# Tuning a nanobody against a DUF2384 domain-containing protein from Stappiaceae

The target is a DUF2384 domain-containing protein from Stappiaceae, and the binder is a nanobody; residues in each are numbered sequentially along the chain shown.

Target sequence: MTTSQADSDLFWNHVRAVGRRLEAHFRPEKSMEWVCTPHPELGNRAPAALVAQGRVELVLELIDKMDERS

Starting nanobody sequence: QVQLVESGGGLVQAGGSLRLSCVVSGSIDSNTITGWYRQAPGKQRELVAAIIGGDATYYVDSVKGRFTISKDNAKKTVYLQMNSLKPEDTADYFCNLPSIFGEAFNVWGQGTQVTVSS

Predicted starting complex, target first:
Amino acid sequence: MTTSQADSDLFWNHVRAVGRRLEAHFRPEKSMEWVCTPHPELGNRAPAALVAQGRVELVLELIDKMDERS
Amino acid sequence: QVQLVESGGGLVQAGGSLRLSCVVSGSIDSNTITGWYRQAPGKQRELVAAIIGGDATYYVDSVKGRFTISKDNAKKTVYLQMNSLKPEDTADYFCNLPSIFGEAFNVWGQGTQVTVSS
């Protein structure tokens, strides 16, 4: 059965995508702190919880807002 | 440098439980995620469960509801509680500390064997 390997690859791809986006904003230690800290725009959920649940797009959208001058 | 020592494996009847431990020595980078992996004979090593930070957990579908990953930062230990074990769970189990920025570390421990008899 190949689905478990594909699922774990997808999970790691999502983790890496978040990490790469955060490189523009934080050093590695701060990036991990950021993903573990509850965020108001995520309903006081930590970004890490959303990544683990497969909701990585919400986290990436939040990071993209940090890039904007809005 | 980080070193990993897995323990807690053994022989258990189907339906039984085991608790695996992974003691992490050396410096722990706060930029790490902790994962449990397993490798059955003739198969590739696969992720079983991961924990990001203190409580953001991921499980592959085949173990959801049966396995629980947790950690104790004071003891530098990561746990995998395995309940309702099945013969299909028979494997060598390994822990690892991949980085949020990159690939898993290339350092693996010896692993701990779990054998589930029917």
């Amino acid at each position: 059965m190949t689905t478990s390997q594909a699922d774990s690859d997808l999970f790691w791809n999502h983790v890496r995508a978040v990490g790469r986006r955060l490189e523009a904003h934080f050093r590695p230690e701060k990036s991990m702190e950021w993903v573990c800290t509850p965020h108001p725009e995520l309903g006081n959920r930590a970004p890490a919880a959303l990544v683990a649940q497969g909701r990585v797009e919400l986290v990436l959208e939040l990071i993209d807002k940090m890039d904007e001058r809005s | 440098q980080v070193q990993l020592v897995e323990s807690g494996g053994g022989l258990v009847q189907a339906g039984g439980s085991l608790r695996l431990s992974c003691v992490v020595s050396g410096s722990i980078d706060s930029n790490t995620i902790t994962g449990w992996y397993r490798q059955a004979p003739g198969k590739q090593r696969e992720l079983v469960a991961a924990i990001i930070g203190g409580d953001a957990t991921y499980y592959v579908d085949s173990v959801k509801g049966r396995f629980t990953i947790s950690k104790d930062n004071a003891k530098k230990t990561v746990y995998l509680q395995m309940n309702s074990l099945k013969p299909e769970d028979t494997a060598d189990y390994f822990c690892n500390l991949p980085s949020i920025f990159g690939e898993a570390f290339n350092v693996w421990g010896q692993g701990t064997q779990v054998t589930v008899s029917s």

All structures and binding effects described here are computed; plausible as they may be, none has been measured.

## Lysine in place of Ala56

Ala56 sits in the binder's CDR2, where its small side chain rests against Ala48 and Ala49 of the target. The edit puts a long, positively charged side chain there. The Ala56-to-lysine variant is predicted to lose a great deal of affinity, so the starting design stays the best so far. The model no longer settles on a trustworthy placement. Probably a bulky charge is a poor match for two small, nonpolar alanines.

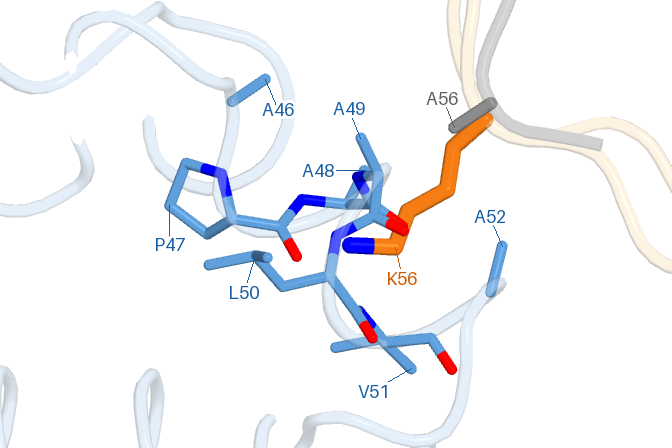
Lysine in place of the binder's Ala56, near target residues Ala48 and Ala49, with the old side chain in gray, the new one in orange and the target in blue. Dashes in these pictures mark polar contacts in a single prediction; a bond that most other predictions lack is treated as absent in the text.

## Aspartate in place of Asn31, glycine in place of Glu103

Asn31, in CDR1, only grazes the target's Met32, and Glu103, in CDR3, has no lasting contact with the target. Against the target, this pair of edits makes for a much worse binder by prediction, and the starting design is kept. The modelled complex loses its confident placement. With so little contact to lose, the interface doesn't explain the size of the drop, and nothing here separates one edit from the other.

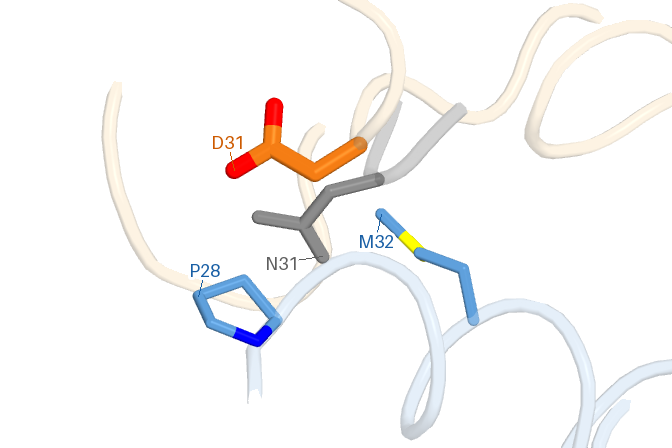
Aspartate in place of the binder's Asn31, near target residues Pro28 and Met32.

## Glycine in place of Thr57, glutamine in place of Tyr58, lysine in place of Ile100

In CDR2, Thr57 lightly brushes the target's Ala52, while the Tyr58 side chain hydrogen-bonds to the backbone of Asp7 and lies against Phe11. In CDR3, Ile100 rests on Val35. Consider the three edits together, which are predicted to worsen binding severely. The best design so far is unchanged, and the variant has no reliable pose. Lost aromatic and nonpolar surface may be to blame, but the edits can't be told apart.

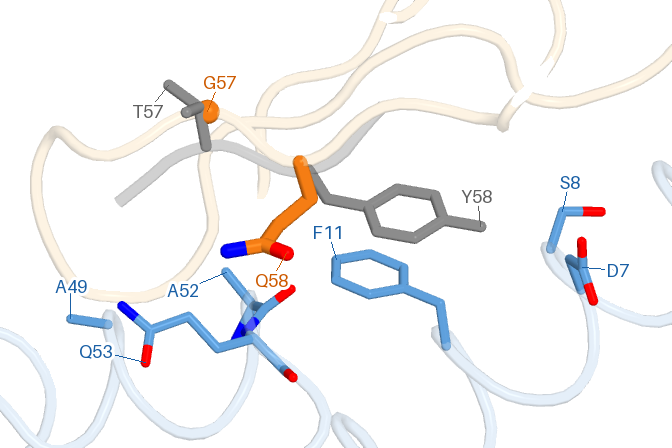
Glutamine in place of the binder's Tyr58 and glycine in place of Thr57, near target residues Asp7, Phe11 and Ala52.

## Aspartate in place of Asn31, arginine in place of Pro98, leucine in place of Ile100

Asn31 again starts with only a glancing contact with Met32. Pro98, in CDR3, lies against the target's Trp12, and Ile100 against Val35. In silico, this triple edit should raise affinity for the target, and it becomes the best design so far. Asp31 now rests on Met32, and Leu100 on Gly19 and Ser31. Arg98 keeps Trp12 despite having the like-charged Arg16 nearby. Elsewhere, the binder's Tyr37 gains a hydrogen bond to Trp12, and the backbone of Leu47 gains one to Ser8. These added contacts probably help, though no single edit can claim the gain.

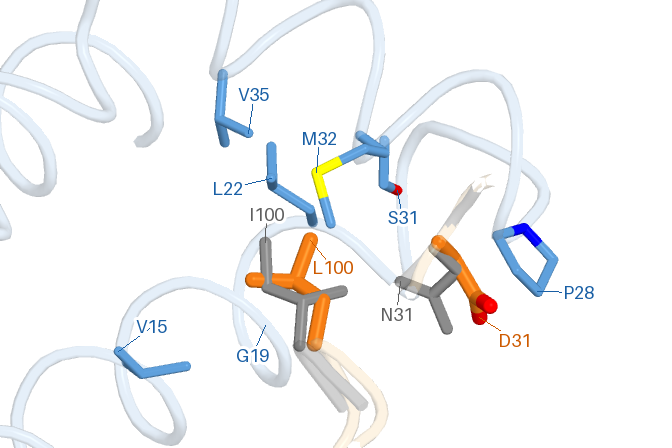
Leucine in place of the binder's Ile100 and aspartate in place of Asn31, near target residues Gly19, Ser31, Met32 and Val35.

## Asparagine in place of Asp31, methionine in place of Leu100

This variant returns position 31 to asparagine and gives position 100 another nonpolar side chain. Before the edits, Asp31 rests on Met32, and Leu100 on Gly19 and Ser31. For the binder in complex with the target, the pair is predicted to be about affinity-neutral, so the best design so far is kept. Asn31 makes only slight contact with Pro28 and Met32, while Met100 reaches Val15, Val18 and Met32. Methionine is also nonpolar, which may be why losses and gains roughly cancel.

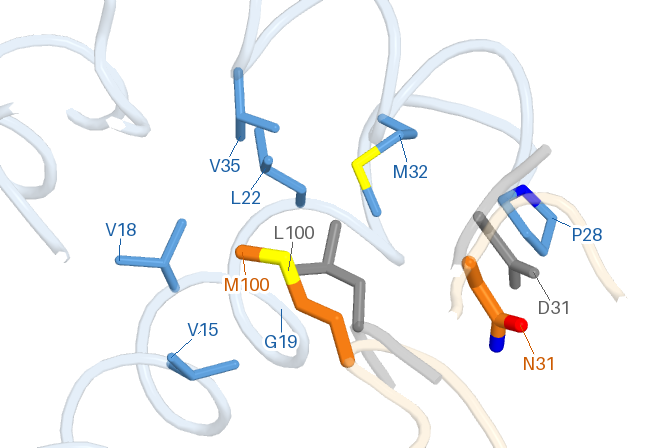
Methionine in place of the binder's Leu100 and asparagine in place of Asp31, near target residues Val15, Val18, Pro28 and Met32.

## Aspartate in place of Ile52

Ile52, in CDR2, lies against Phe11, Ala48 and Val51, a nonpolar patch of the target. The likely effect of aspartate here is that binding gets much weaker, and the best design so far stands. No dependable pose remains. As this is a single edit, the predicted loss belongs to it alone: a negative charge probably can't replace the greasy contact that isoleucine makes.

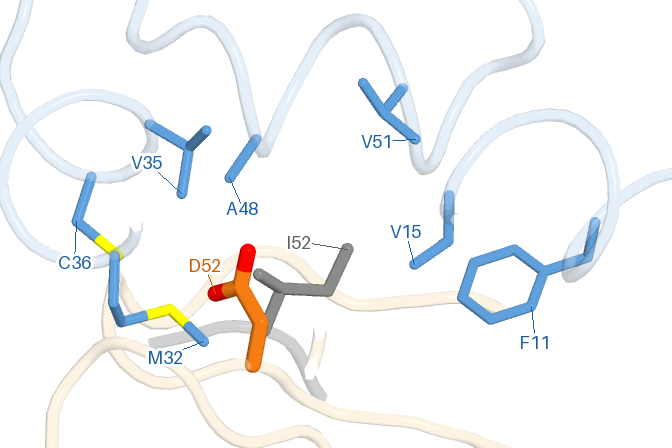
Aspartate in place of the binder's Ile52, near target residues Phe11, Ala48 and Val51.

## Arginine in place of Ser30, methionine in place of Ile52, valine in place of Ala56

Ser30, in CDR1, rests on the target's Glu29. Ile52 covers Phe11, Ala48 and Val51, and Ala56 covers Ala48 and Ala49. The variant carrying all three edits is predicted to lose affinity, plainly but not drastically, and is not carried forward. Arg30 finds no lasting contact, Met52 gives up Val51, and Val56 gives up Ala49. Tyr58 regains its side-chain hydrogen bond to the backbone of Asp7, apparently too little to compensate. The blame can't be divided among the edits.

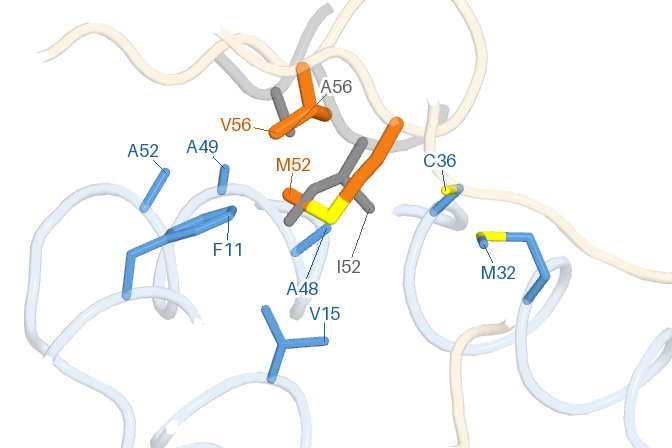
Methionine in place of the binder's Ile52 and valine in place of Ala56, near target residues Phe11, Ala48 and Ala49.

## Threonine in place of Phe101, glycine in place of Glu103

Both residues are in CDR3. Phe101 spreads over Gly19, Glu23, Pro28 and Ser31, while Glu103 just reaches Arg16. Against the target, this pair makes for a better binder by prediction, and it becomes the best design so far. Thr101 keeps Gly19 and Glu23 but gives up Pro28 and Ser31. Meanwhile, Leu100 gains Val35, and the backbone of Gly102 gains a hydrogen bond to Glu23. The smaller side chain may leave its neighbours room to settle, though the glycine could matter as much.

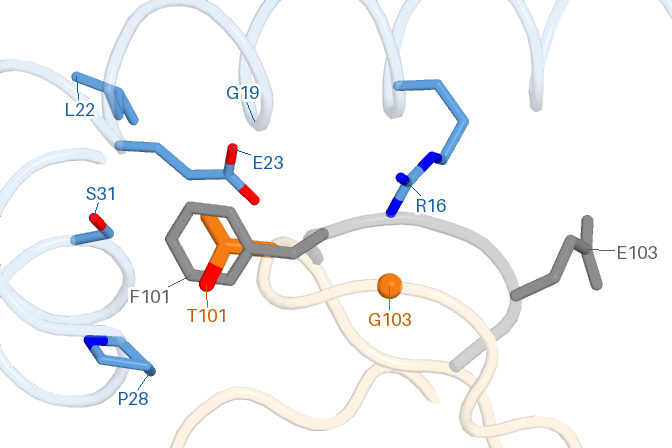
Threonine in place of the binder's Phe101 and glycine in place of Glu103, near target residues Arg16, Gly19, Glu23 and Pro28.

## Tyrosine in place of Gly53, aspartate in place of Arg98, serine in place of Thr101

Gly53, in CDR2, sits at the edge of contact with Met32 and Cys36. Arg98 lies against Trp12, and Thr101 against Gly19 and Glu23. Consider this trio, which is predicted to worsen binding severely; the best design so far is retained. The model offers no confident placement. Added bulk at 53 and reversed charge at 98 are both reasonable suspects, but the combination hides which one matters.

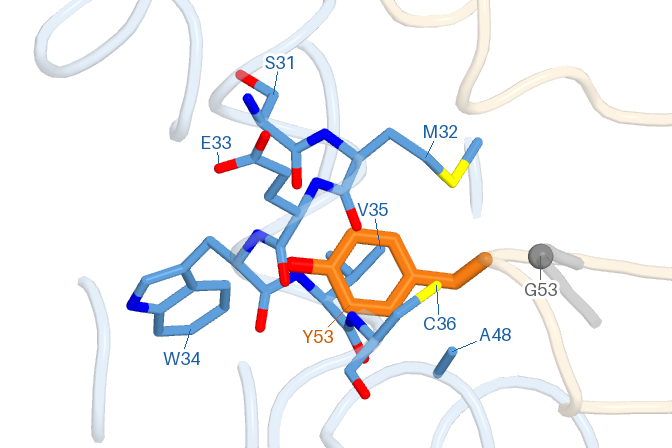
Tyrosine in place of the binder's Gly53, near target residues Met32 and Cys36.

## Valine in place of Ile33

Ile33, in CDR1, rests on Trp12 and Val15. In silico, trimming it to valine should hardly alter affinity for the target, and the best design so far is kept. Val33 holds on to Trp12 and trades Val15 for Phe11, while the backbone of Leu47 loses its hydrogen bond to Ser8. Valine is only slightly smaller and just as nonpolar, which probably explains why so little changes.

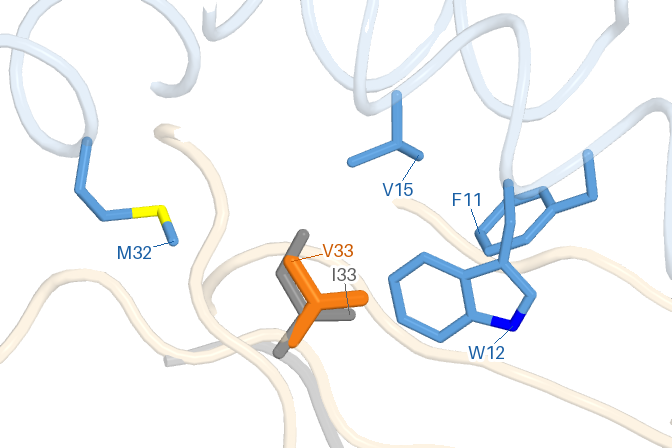
Valine in place of the binder's Ile33, near target residues Phe11, Trp12 and Val15.

## Proline in place of Asp29, glutamate in place of Gly54

Asp29, in CDR1, and Gly54, in CDR2, have no lasting contact with the target. For the binder in complex with the target, the pair is predicted to be affinity-enhancing, and it becomes the best design so far. Neither new residue touches the target either. Nearby, Ser30 now rests on Glu29 and Asp31 on Met32, while the binder's Asp61 is no longer close to the like-charged Asp7. Any benefit is therefore probably indirect, and it can't be assigned to one edit.

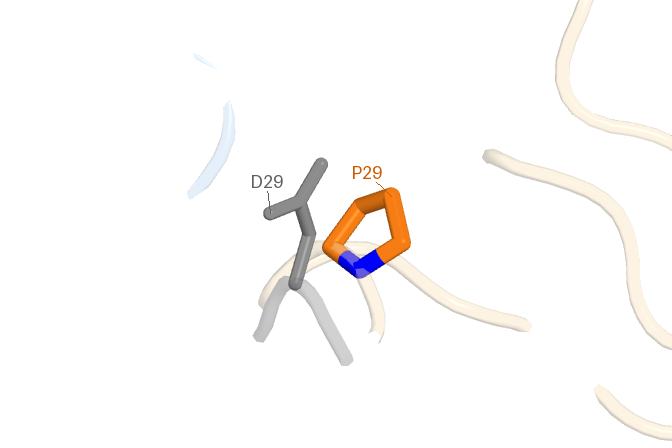
Proline in place of the binder's Asp29, with no target residue close enough to be drawn.

## Serine in place of Asp31, isoleucine in place of Thr32, valine in place of Ile52

Asp31 rests on Pro28 and Met32, its CDR1 neighbour Thr32 skims Met32, and Ile52 covers Phe11, Ala48 and Val51. The likely effect of the three edits is that binding gets much weaker, so the best design so far remains. Yet the contacts are nearly the same: Ser31 and Ile32 keep their partners, and Val52 loses only Val51. That small change doesn't account for so large a predicted drop.

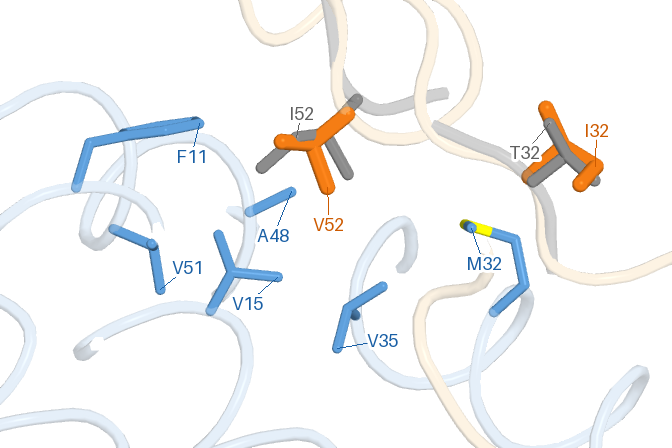
Valine in place of the binder's Ile52 and isoleucine in place of Thr32, near target residues Phe11, Met32, Ala48 and Val51.

## Threonine in place of Ile52, glutamine in place of Leu100

Ile52 still covers Phe11, Ala48 and Val51, and Leu100 now spans Gly19, Ser31, Met32 and Val35. The variant with both edits is predicted to lose a great deal of affinity and is set aside. Its pose is no longer reliable. Two nonpolar side chains have become polar ones, which probably suit these mostly nonpolar surroundings poorly, though the share of each is unknown.

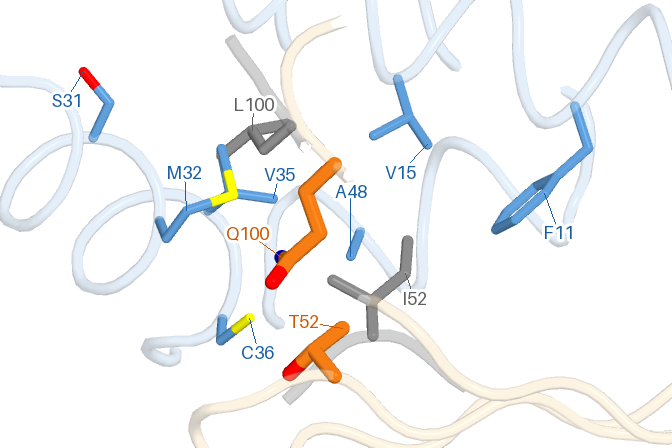
Glutamine in place of the binder's Leu100 and threonine in place of Ile52, near target residues Phe11, Ser31, Val35 and Ala48.

## Threonine in place of Ser99

Ser99, in CDR3, has no lasting contact with the target, and threonine adds just one methyl group. Against the target, this edit makes for a better binder by prediction, and it becomes the best design so far. Thr99 comes only marginally within reach of Val15. As a single edit it earns the predicted gain outright, but so faint a contact hardly explains it.

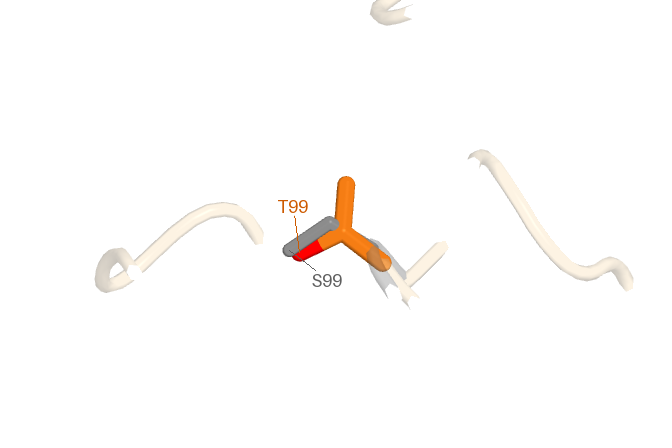
Threonine in place of the binder's Ser99, with no target residue close enough to be drawn.

## Phenylalanine in place of Asp31, asparagine in place of Leu100

Asp31 rests on Pro28 and Met32, and Leu100 on Gly19, Ser31 and Val35. Consider this pair, which is predicted to worsen binding severely, leaving the best design so far in place. Phe31 keeps only Pro28, and Asn100 makes just slight contacts. Ser30 also loses Glu29, and the Gly102 backbone loses its hydrogen bond to Glu23. Asparagine's polarity probably contributes, but the phenylalanine can't be cleared.

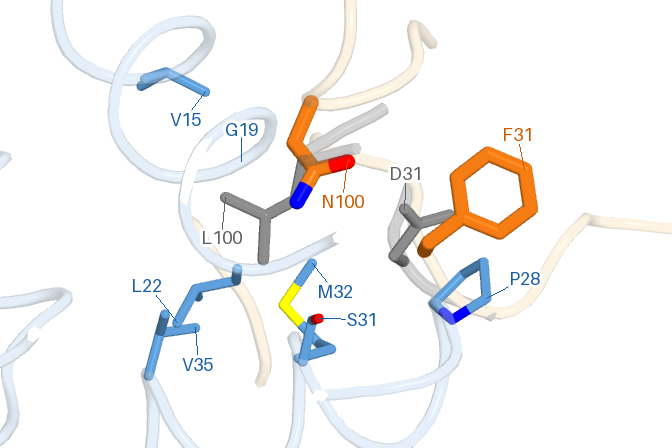
Asparagine in place of the binder's Leu100 and phenylalanine in place of Asp31, near target residues Gly19, Pro28, Met32 and Val35.

## Leucine in place of Ile33

Ile33 now rests on Trp12 alone. Leucine has the same size and polarity but branches differently. In silico, this edit should lower affinity for the target, by a plain margin, and the best design so far is kept. Leu33 actually touches more, adding Val15 and Met32, and both Leu47 and Ala50 gain Trp12. The contacts therefore don't explain the loss; the altered side-chain shape may fit less well.

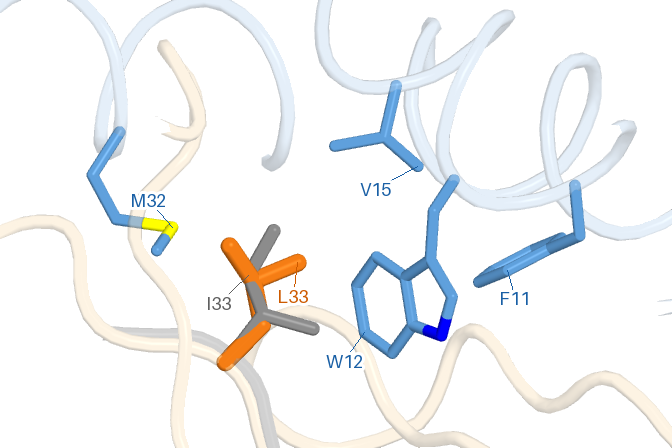
Leucine in place of the binder's Ile33, near target residues Trp12, Val15 and Met32.

## Asparagine in place of Asp31, isoleucine in place of Thr101

Asp31 rests on Pro28 and Met32, and Thr101 on Gly19 and Glu23. For the binder in complex with the target, the pair is predicted to be strongly affinity-reducing and is not carried forward. Asn31 keeps both partners. Ile101 keeps Glu23, swaps Gly19 for Pro28 and Ser31, and is nonpolar where threonine is partly polar. The contacts give no clear reason for so large a drop, and the edits remain unseparated.

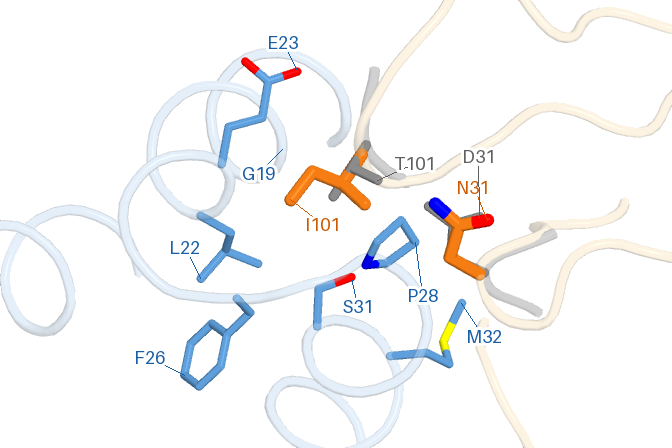
Isoleucine in place of the binder's Thr101 and asparagine in place of Asp31, near target residues Gly19, Glu23, Pro28 and Met32.

## Glutamine in place of Asp31, glycine in place of Ala56, lysine in place of Leu100

Asp31 rests on Pro28 and Met32, Ala56 on Ala48, and Leu100 on Gly19, Ser31 and Val35. The likely effect of the three edits is that binding gets much weaker, and the best design so far stands. The model finds no confident pose. A charged lysine probably sits badly where leucine was, but the other two edits may add to the loss.

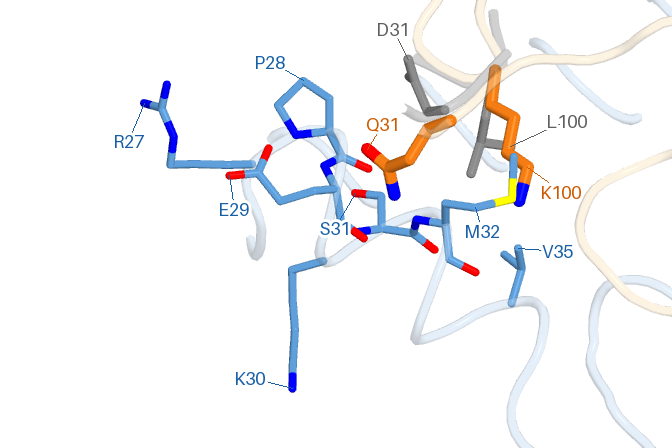
Lysine in place of the binder's Leu100 and glutamine in place of Asp31, near target residues Pro28, Ser31, Met32 and Val35.

## Arginine in place of Leu100

Leu100 starts from the same contacts with Gly19, Ser31 and Val35, and here it is the only residue changed. The arginine variant is predicted to lose a great deal of affinity, and the best design so far is kept. Again the pose can't be trusted. With nothing else edited, the predicted loss belongs to arginine, probably because its long, charged side chain replaces a nonpolar one.

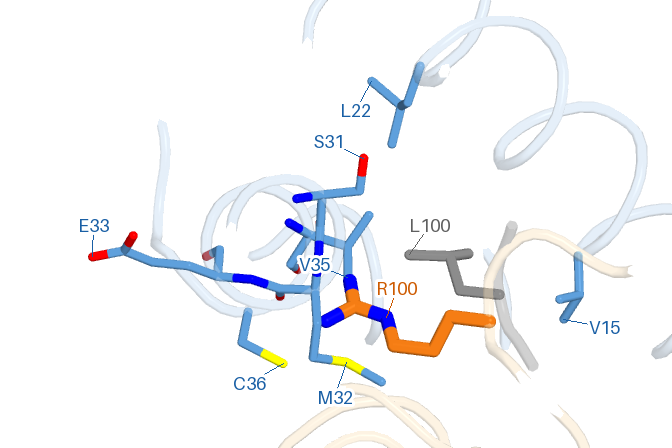
Arginine in place of the binder's Leu100, near target residues Val15, Ser31, Met32 and Val35.

## The overall best design

The best design overall is the one that gained threonine at position 99. It differs from the start by Pro29, Asp31, Glu54, Arg98, Thr99, Leu100, Thr101 and Gly103. It is predicted to bind far better than the starting nanobody, with a confidently modelled interface.

Final nanobody sequence: QVQLVESGGGLVQAGGSLRLSCVVSGSIPSDTITGWYRQAPGKQRELVAAIIGEDATYYVDSVKGRFTISKDNAKKTVYLQMNSLKPEDTADYFCNLRTLTGGAFNVWGQGTQVTVSS

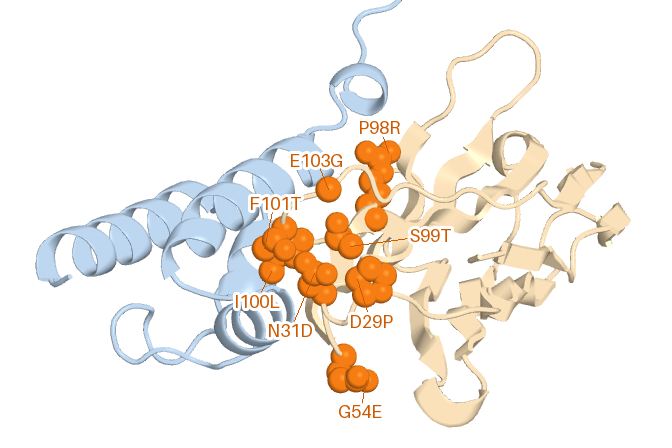
The whole final complex, with the target in pale blue, the binder in pale orange and the side chains that differ from the start as orange spheres.

## What this target wants from a binder

The predictions favor a nonpolar core. Position 100 wants a side chain such as leucine, which faces Gly19, Ser31 and Val35; methionine holds up when paired with Asn31. Arginine alone is heavily penalised, and lysine, glutamine and asparagine appear only in variants that fare far worse. Position 52 wants isoleucine against Phe11, Ala48 and Val51. Aspartate alone is ruinous there, while threonine, valine and methionine occur only in losing combinations.

Position 56 favors small alanine beside Ala48, and lysine is best avoided. Position 33 accepts isoleucine or valine against Trp12, but leucine costs affinity. Tyr58 and Leu47 add contact with Phe11, and Tyr37 hydrogen-bonds to Asp9 and Trp12.

Around this core, the best design uses Asp31 against Pro28 and Met32, Arg98 against Trp12, and Thr101 against Gly19 and Glu23, beside a Gly102 backbone hydrogen bond to Glu23. These choices arrived in combinations, so their separate worth is uncertain. Positions 29, 54 and 99 show that predicted gains can also come from residues with little or no contact. The clearest warning is against placing charge at positions 52, 56 or 100, where single edits are enough to spoil the predicted binding.